Mutating an antibody Fv against a Corynebacterium carrier domain-containing protein

Target sequence: MISPELASIIEEASGLEAEALTPDAKLRELGITSLSMIEIAVRAEDAFGVRLYDDVVYNLQTVGDLAAHIEAETDSPDGA

Starting Fv: VH: DVQLQESGPSLVKPSQTLSLTCSVTGDLMKYPAWSWIRKFPGNRLEYMGYVKRKGKTNYNPSLKSRISITRDTSKNQYYLDLNSVTTEDTATYYCANFALKYWGQGTLVTVSA VL: DIVLTQSPATLSVTPGNSVSLSCRASQSVGIRLHWYQQKSHESPRLLIKYALLQQSGIPSRFSGSGSGTDFTLSINSVETEDFGMYFCQQDKGKPPTFGGGTKLEIK

In silico complex, binder last:
């Protein structure tokens, strides 16, 4: 289960319903466009205090992968 | 109402420590990370570093031996300490959220004997 | 550090005309190039995020384009309130850096 805050960000940027946002749901199959992904990234960076680099974010496959990446960045230094 | 405000002395002598406070109120308190940026005379901007709510920091390597950014989460305050200042540290100092979307009004600090 | 070179340094324009401001990065920043406006005695104001995403409350006459190393901020039909400094900023490389700015002034 992804955090309510991340779910809200994805909903607002993509128009998807919260119940579609399961951890194993594939971002491409949900129809999240590149523009929506950029909007999600902007809002998530604000909300979680992380940087979401496009060369990593665009290669994530599932909603759960995105959530795990954000969680890892939230607790770590910004880069080495 | 002002939700993001820098405060501290406007004049600091060389070799002293420049200490500033960023006070966050209202809806902005939800953001978990805060940055310091300075603008030199002549309009050059420099990113100084950030602190996250849990205390993690990252500093511009150009300042790493002189800078400390800390926080007091109970007060929603974020602090900049810059040690051993010279006249080259004269600048307007801004706090901003991590994404650099919300900025304080800035405070001019002059370093002069 | 990734150097952002803005050109021109100063751009004189009659209100109503359109302008383009250039930002060139010393190495690729992908789309992590952002544009700010700063008027005299004000804080920087975020205009464009991620090269092209106009921020809420920003007039539609502001638009951004580019990726990699070459980026443009366009202002269609400049208004008198648009005069001031414009900065690009990248946060792909560490540390984040700003360009030297373009001053937009009345002709």
């Amino acid at each position: 289960m992804i955090s309510p805050e991340l779910a809200s960000i994805i909903e607002e940027a993509s128009g998807l319903e919260a119940e579609a946002l399961t951890p194993d749901a594939k971002l491409r199959e949900l129809g999240i466009t590149s523009l929506s992904m950029i909007e999600i990234a902007v809002r998530a960076e604000d909300a979680f205090g992380v940087r979401l680099y496009d060369d990593v974010v665009y290669n994530l496959q599932t909603v759960g992968d995105l959530a795990a990446h954000i969680e890892a960045e939230t607790d770590s230094p910004d880069g080495a | 109402d002002v939700q993001l405000q820098e405060s501290g002395p406007s004049l600091v002598k060389p070799s002293q420590t420049l200490s500033l406070t960023c006070s966050v109120t209202g809806d902005l308190m939800k953001y978990p990370a805060w940055s310091w940026i300075r603008k030199f005379p002549g309009n050059r901007l420099e990113y100084m570093g950030y602190v996250k709510r849990k205390g993690k920091t990252n500093y511009n390597p150009s300042l790493k031996s002189r800078i400390s950014i800390t926080r007091d989460t109970s007060k929603n305050q974020y602090y900049l300490d810059l040690n051993s200042v010279t006249t080259e540290d004269t600048a307007t100092y801004y706090c901003a959220n991590f994404a650099l979307k919300y900025w304080g009004q800035g405070t001019l600090v002059t370093v002069s004997a | 550090d990734i150097v952002l070179t803005q050109s021109p340094a100063t751009l004189s324009v009659t209100p109503g005309n359109s302008v383009s401001l250039s930002c060139r990065a010393s190495q690729s920043v992908g789309i992590r190039l952002h544009w700010y406006q700063q008027k005299s005695h004000e804080s920087p104001r975020l205009l464009i995020k991620y090269a092209l995403l106009q921020q809420s409350g920003i007039p539609s006459r502001f638009s951004g384009s580019g990726s990699g190393t070459d980026f443009t901020l366009s202002i269609n039909s400049v208004e008198t309130e648009d005069f001031g400094m414009y900065f690009c900023q990248q946060d792909k490389g560490k540390p984040p850096t700003f360009g030297g700015g373009t001053k937009l002034e009345i002709k």

All structures and outcomes here are computed predictions, and none has been tested experimentally. Binder residues are marked HC (heavy chain) or LC (light chain), unmarked residues are the target's, and numbering is sequential along each chain.

How does HC N58R with LC P96L compare with the starting design?

Result: Predicted binding is essentially unchanged, so the starting design remains the running best. In CDR-H2, HC Arg58 keeps the asparagine's hydrogen bond to the Asp78 backbone and also rests against that residue. In CDR-L3, LC Leu96 meets Arg51 more fully than proline does. LC Ile31 loses Ile38, however, which may offset these gains.

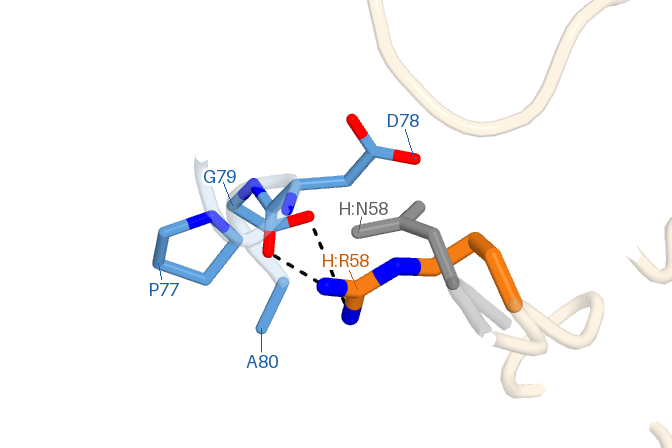
HC N58R near Pro77 and Asp78, with the old side chain gray, the new one orange and target residues blue. In every panel, a dashed line is a polar contact in that particular model; a bond that most other predictions lack is treated as absent in the text.

What happens with HC F98Y and LC P96G?

Result: Predicted binding is reduced, and the mutant cannot be placed reliably. HC Phe98, in CDR-H3, lies against the Gly49, Val50 and Arg51 loop. An added hydroxyl may fit poorly there, or glycine may loosen CDR-L3.

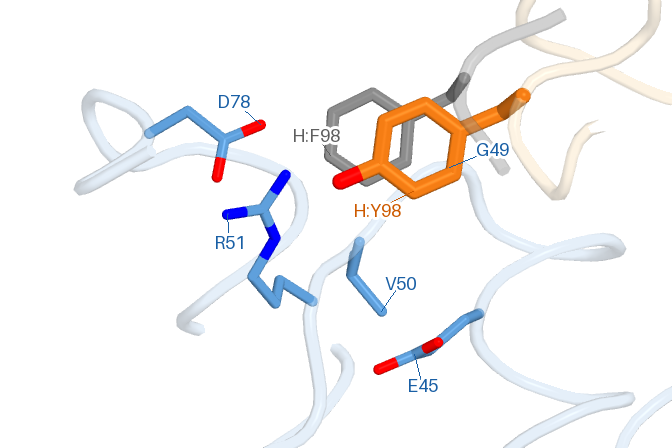
HC F98Y beside Gly49, Val50 and Arg51.

What is the effect of HC N58L with LC D91Q/K92L/K94Y?

Result: Predicted binding is greatly reduced, with no dependable model of the complex. In the running best, LC Asp91 forms a salt bridge with Arg51, and LC Lys92 with Asp54 and Asp55. Neutral replacements cannot form these bridges, and HC Leu58 has no side-chain group to hydrogen-bond to Asp78. Any of these losses could contribute.

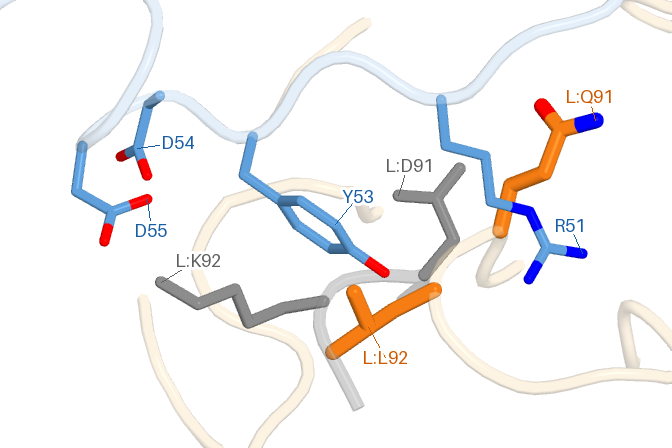
LC D91Q/K92L with Arg51, Tyr53, Asp54 and Asp55.

How does HC Y50G with LC I31L/R32E/D91F fare?

Result: The mutant shows greatly reduced predicted binding and no clear docking position. LC Arg32, in CDR-L1, normally pairs with Glu45 and hydrogen-bonds to the Leu52 backbone, so glutamate would put like charges together. The mutant also gives up the acid facing Arg51 and the HC Tyr50 ring that meets Asp78.

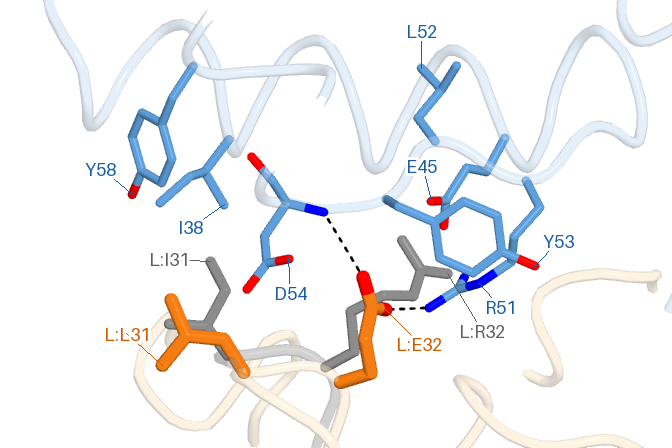
LC I31L/R32E with Ile38, Glu45, Arg51 and Leu52.

What about HC K52H/K54Y with LC Y50L/D91I?

Result: Predicted binding is about unchanged, and the mutations are not kept. The Fv shifts on the target. The salt bridges to Asp75 and Arg51 disappear, as does the LC Tyr50 hydrogen bond to Glu45. Instead, LC Leu50 and LC Ile91 both touch Val42, HC His52 bonds to the Phe48 backbone, and HC Lys56 pairs with Glu73. The new arrangement appears to compensate for the losses.

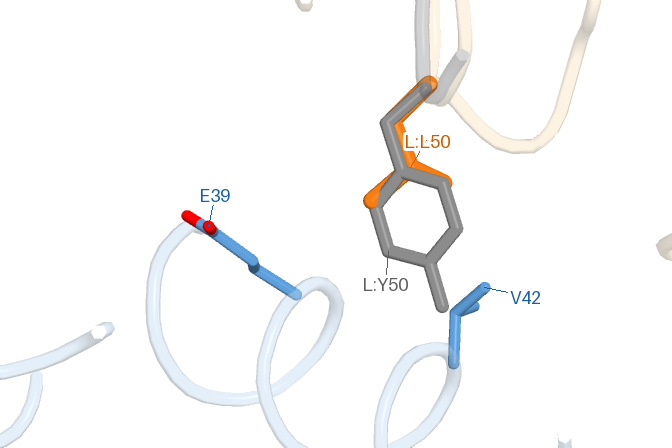
LC Y50L near Glu39 and Val42, with the old binder overlaid on the new pose.

What follows from HC K56Q/A99L with LC L53W/D91E?

Result: Predicted binding is sharply reduced, and the binding mode is unresolved. HC Ala99 sits against Asp46, and LC Leu53 of CDR-L2 against Ile38, Glu39 and Val42. Larger side chains could crowd this helix. LC Glu91 keeps its charge, but its extra length may misalign it with Arg51.

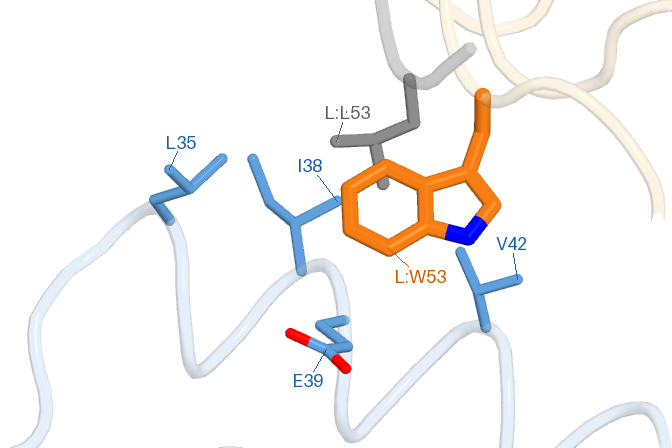
LC L53W beside Leu35, Ile38, Glu39 and Val42.

Where does HC Y31H with LC R32Q/K49F/D91V leave the design?

Result: Predicted binding is much reduced, and no trustworthy complex emerges. Neutral residues at LC 32 and LC 91 cannot form the salt bridges to Glu45 and Arg51, a plausible cause. The mutant also alters HC Tyr31, which meets Asp46, and framework LC Lys49, which meets Val42.

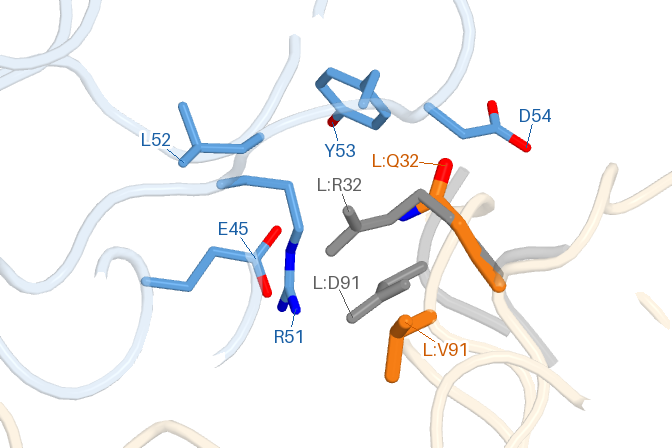
LC R32Q/D91V with Glu45, Arg51 and Tyr53.

How does HC K101R with LC G30D/R32K/L53S perform?

Result: Here predicted binding is reduced, and the Fv's placement is uncertain. LC Lys32 stays positive but lacks the flat guanidinium group that can stack and donate several hydrogen bonds. LC Asp30 would put an acid near Asp54, and LC Ser53 offers little nonpolar surface to Ile38 and Val42. Their effects cannot be separated.

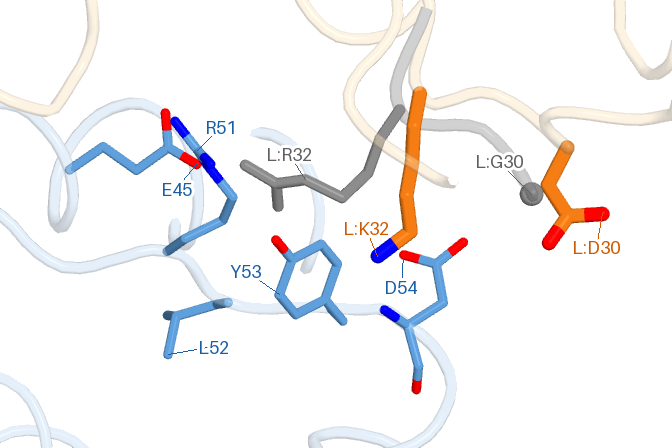
LC G30D/R32K with Glu45, Arg51 and Asp54.

What does HC F98L with LC D91Y do?

Result: It greatly reduces predicted binding, leaving no credible docked model. Both original residues contact Arg51. Leucine lacks the broad face of HC Phe98, and tyrosine replaces the charge of LC Asp91 with bulk, so the mutant may undermine the hold on this loop from two sides.

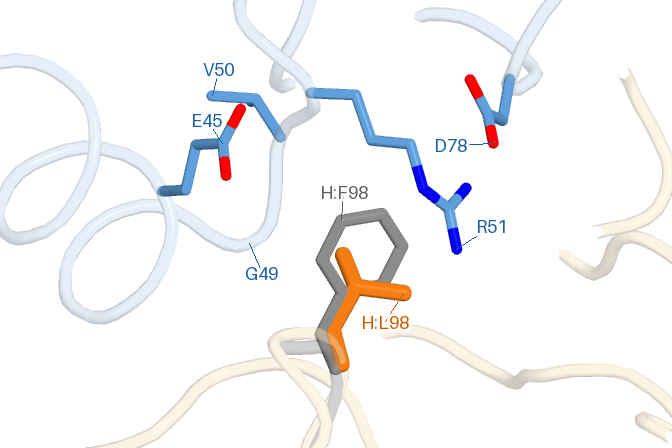
HC F98L near Gly49, Val50 and Arg51, with the mutant overlaid on the earlier pose.

What is the outcome of HC K54R/N97A?

Result: Predicted binding is strongly reduced, without a reliable structure. The original contacts do not readily explain this: arginine could in principle keep the HC Lys54 salt bridge to Asp75, and HC Asn97 only grazes Asp46. The asparagine might help shape CDR-H3.

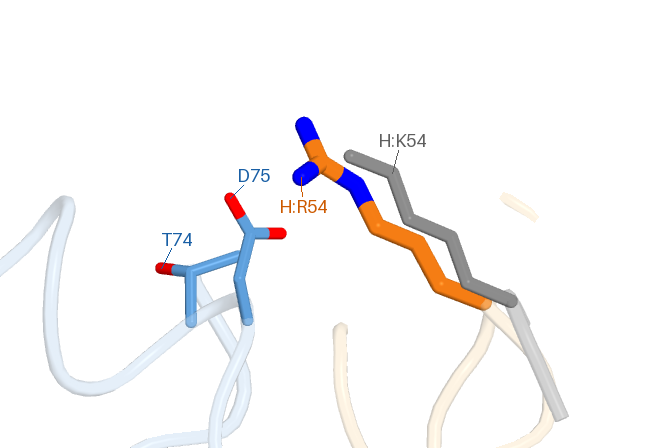
HC K54R near Thr74 and Asp75, with the mutant overlaid on the earlier pose.

How does HC K56R with LC K94R compare?

Result: Predicted binding is effectively unchanged, and the starting design stays the running best. HC Arg56 only brushes the stretch from Asp75 to Asp78, while LC Arg94 loses the lysine's contact with Asp78. HC Asn97 gains a hydrogen bond to Asp46, but neither arginine finds a firm partner.

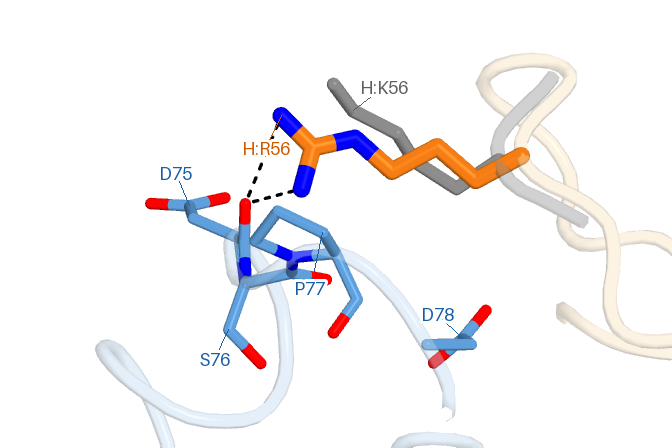
HC K56R beside Asp75, Ser76, Pro77 and Asp78.

What comes of HC K52N with LC K92Q?

Result: Predicted binding is greatly improved, and this mutant becomes the running best. HC Lys52 bonds to the backbones of Gly49 and Glu73, whereas the shorter HC Asn52 bonds to that of Thr74. HC Tyr50 gains Pro77, and HC Lys54 gains Thr74 and a salt bridge to Glu71, suggesting that CDR-H2 fits more closely. LC Gln92 gives up the bridges to Asp54 and Asp55 and only skims Tyr53, so those bridges appear dispensable. Neither mutation is tested alone.

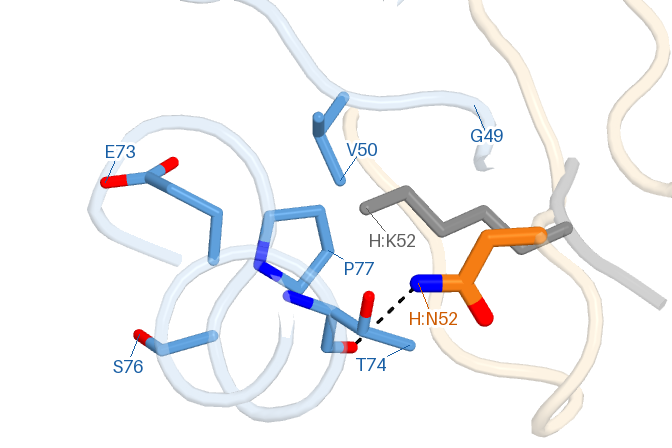
HC K52N with Gly49, Glu73 and Thr74.

On this running best, what is the effect of HC Y50D with LC D91G?

Result: Predicted binding is heavily reduced. HC Asp50 takes over the salt bridge to Arg51 from LC Asp91, but the tyrosine's contact with Pro77 and hydrogen bond to Asp78 are gone. HC Asn52 and HC Asn58 also lose their backbone bonds. Relocating the acid apparently cannot make up for a looser hold on the target's C-terminal stretch.

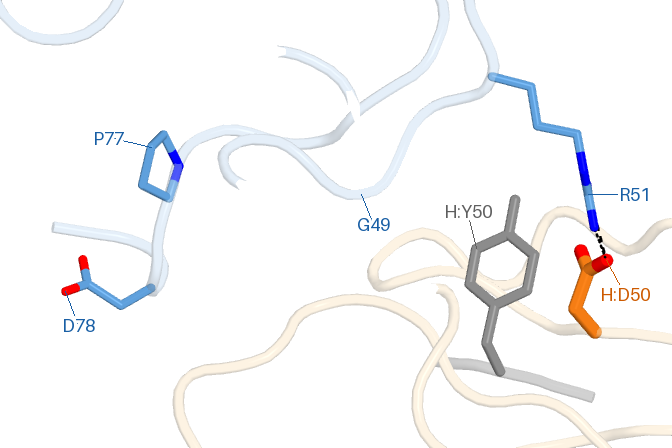
HC Y50D with Arg51, Pro77 and Asp78.

What happens with HC Y50L/K54R/K56A and LC K94E?

Result: Greatly reduced binding is predicted, with no well-defined complex. In the running best, HC Tyr50 and HC Lys56 both touch Pro77, and smaller side chains would cover less of it. HC Lys54 pairs with Glu71 and Asp75, which arginine may reach differently. LC Glu94 would face Asp78 and probably repel it.

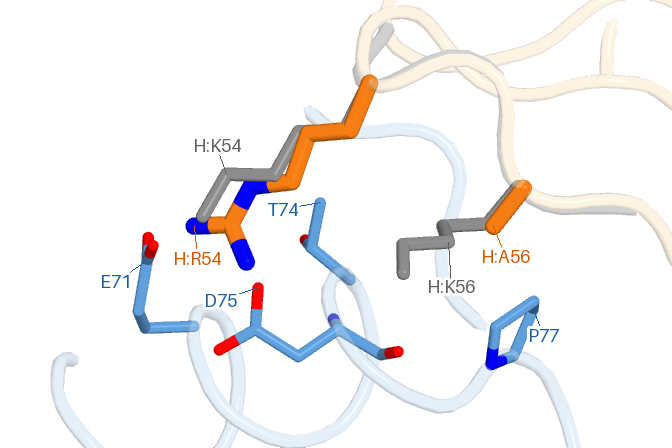
HC K54R/K56A near Glu71, Asp75 and Pro77, with the mutant overlaid on the earlier pose.

How does HC R53Y/T57I/F98M with LC P96D turn out?

Result: Predicted binding is greatly reduced. HC Met98 keeps the loop contacts and LC Asp96 adds a salt bridge to Arg51, but HC Tyr53 loses the arginine's hydrogen bonds to Thr74 and the Phe48 backbone. The Fv shifts, and contacts with Asp46, Ala47 and Pro77 are lost. The new bridge may come at the expense of the wider fit.

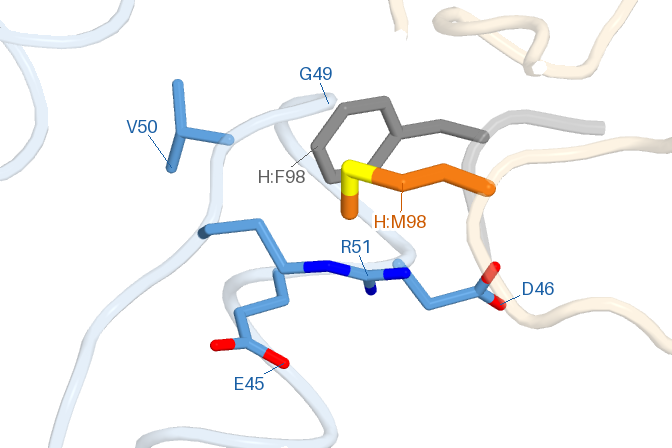
HC F98M beside Glu45, Gly49, Val50 and Arg51.

What does HC N58Y with LC I31F bring?

Result: It brings much reduced predicted binding. HC Tyr58 rests on Asp78 but drops the asparagine's hydrogen bond, which in this running best goes to the Pro77 backbone. LC Phe31 loses the isoleucine's contact with Ile38. HC Tyr50 also leaves Pro77 and HC Lys54 leaves Glu71, suggesting that added bulk disturbs neighboring contacts.

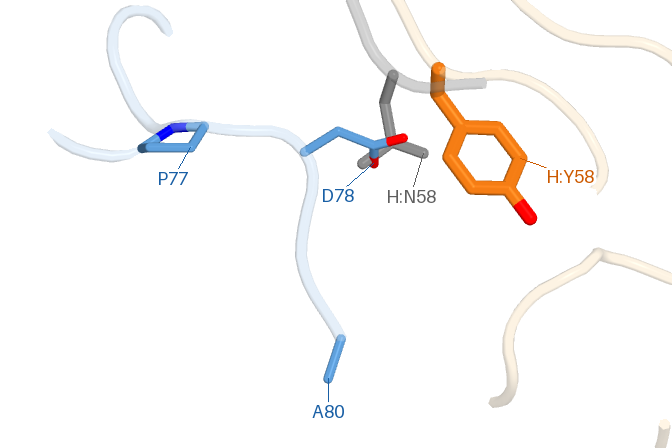
HC N58Y with Pro77, Asp78 and Ala80.

What is the result of HC P32G/A99G with LC L33V/K94R?

Result: Predicted binding is improved, making this the running best. In CDR-H1, HC Pro32 rests on Ala47 and Phe48, whereas HC Gly32 forms backbone-to-backbone hydrogen bonds with Asp46 and Ala47. Unlike proline, glycine has an amide hydrogen to donate, and its small size probably allows a closer approach to the helix end. The HC Gly99 backbone bonds to Asp46, and that of HC Lys30 to Ala47. LC Arg94 forms a salt bridge with Asp78, which it did not do in the earlier background. LC Val33 makes no lasting target contact. The gain belongs to the set as a whole.

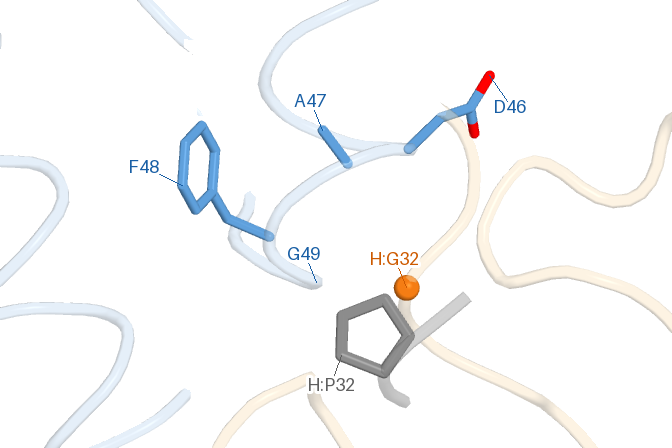
HC P32G beside Asp46, Ala47, Phe48 and Gly49.

From there, how does HC K30T/G32N/N58Y with LC D91S fare?

Result: Predicted binding is sharply reduced, so these mutations are dropped. HC Thr30 loses the lysine's salt bridge to Glu12 and backbone bond to Ala47, and HC Asn32 loses the glycine's backbone bonds. HC Tyr58 again forfeits the Pro77 bond, and LC Ser91 hardly reaches Arg51. New salt bridges to Glu5, Asp46 and Asp54 apparently do not compensate.

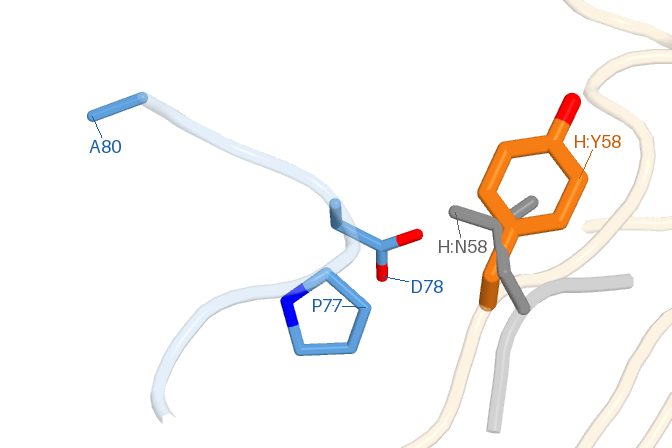
HC N58Y near Pro77 and Asp78.

The best design overall carries HC P32G/K52N/A99G and LC L33V/K92Q/K94R. Its predicted binding is greatly improved over the start, and its modelled interface is moderately confident.

Final sequence: VH: DVQLQESGPSLVKPSQTLSLTCSVTGDLMKYGAWSWIRKFPGNRLEYMGYVNRKGKTNYNPSLKSRISITRDTSKNQYYLDLNSVTTEDTATYYCANFGLKYWGQGTLVTVSA VL: DIVLTQSPATLSVTPGNSVSLSCRASQSVGIRVHWYQQKSHESPRLLIKYALLQQSGIPSRFSGSGSGTDFTLSINSVETEDFGMYFCQQDQGRPPTFGGGTKLEIK

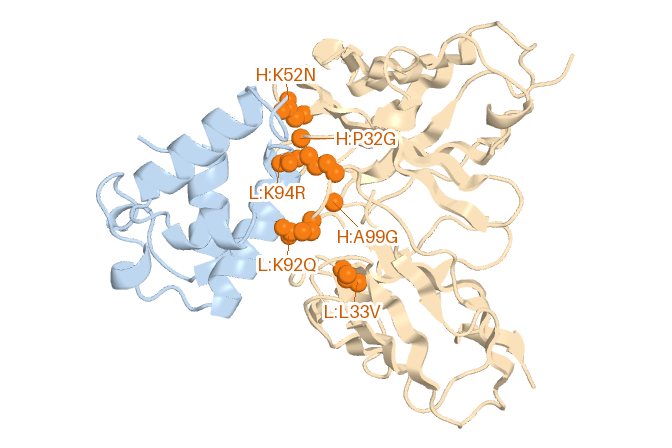
The final complex, with the target pale blue, the binder pale orange and side chains that differ from the start as orange spheres.

What does this target want from a binder? Because the mutations come in groups, preferences at single positions are inferences. At the helix end around Asp46 and Ala47, the predictions favor backbone hydrogen bonds, with glycine at HC 32 and HC 99. Along the Gly49 to Tyr53 loop, they favor phenylalanine at HC 98, an acid at LC 91 for Arg51, and arginine at LC 32, which also pairs with Glu45. LC Tyr50 covers Ile38 and Val42 while bonding to Glu45.

Toward the target's C-terminus, the predictions favor tyrosine at HC 50 and short polar asparagines at HC 52 and HC 58, which bond to the backbone. Positive residues help where they reach an acid: HC Lys54 at Asp75, LC Arg94 at Asp78 and HC Lys30 at Glu12. Neutral glutamine suffices at LC 92.

The predictions argue against acids facing Glu45 or Asp78, tyrosine at HC 58, and arginine at HC 54. Replacing LC Asp91 accompanies reduced predicted binding in every case but one, where the Fv shifts and nothing is gained. Above all, they disfavor trading a close, hydrogen-bonded fit for extra salt bridges.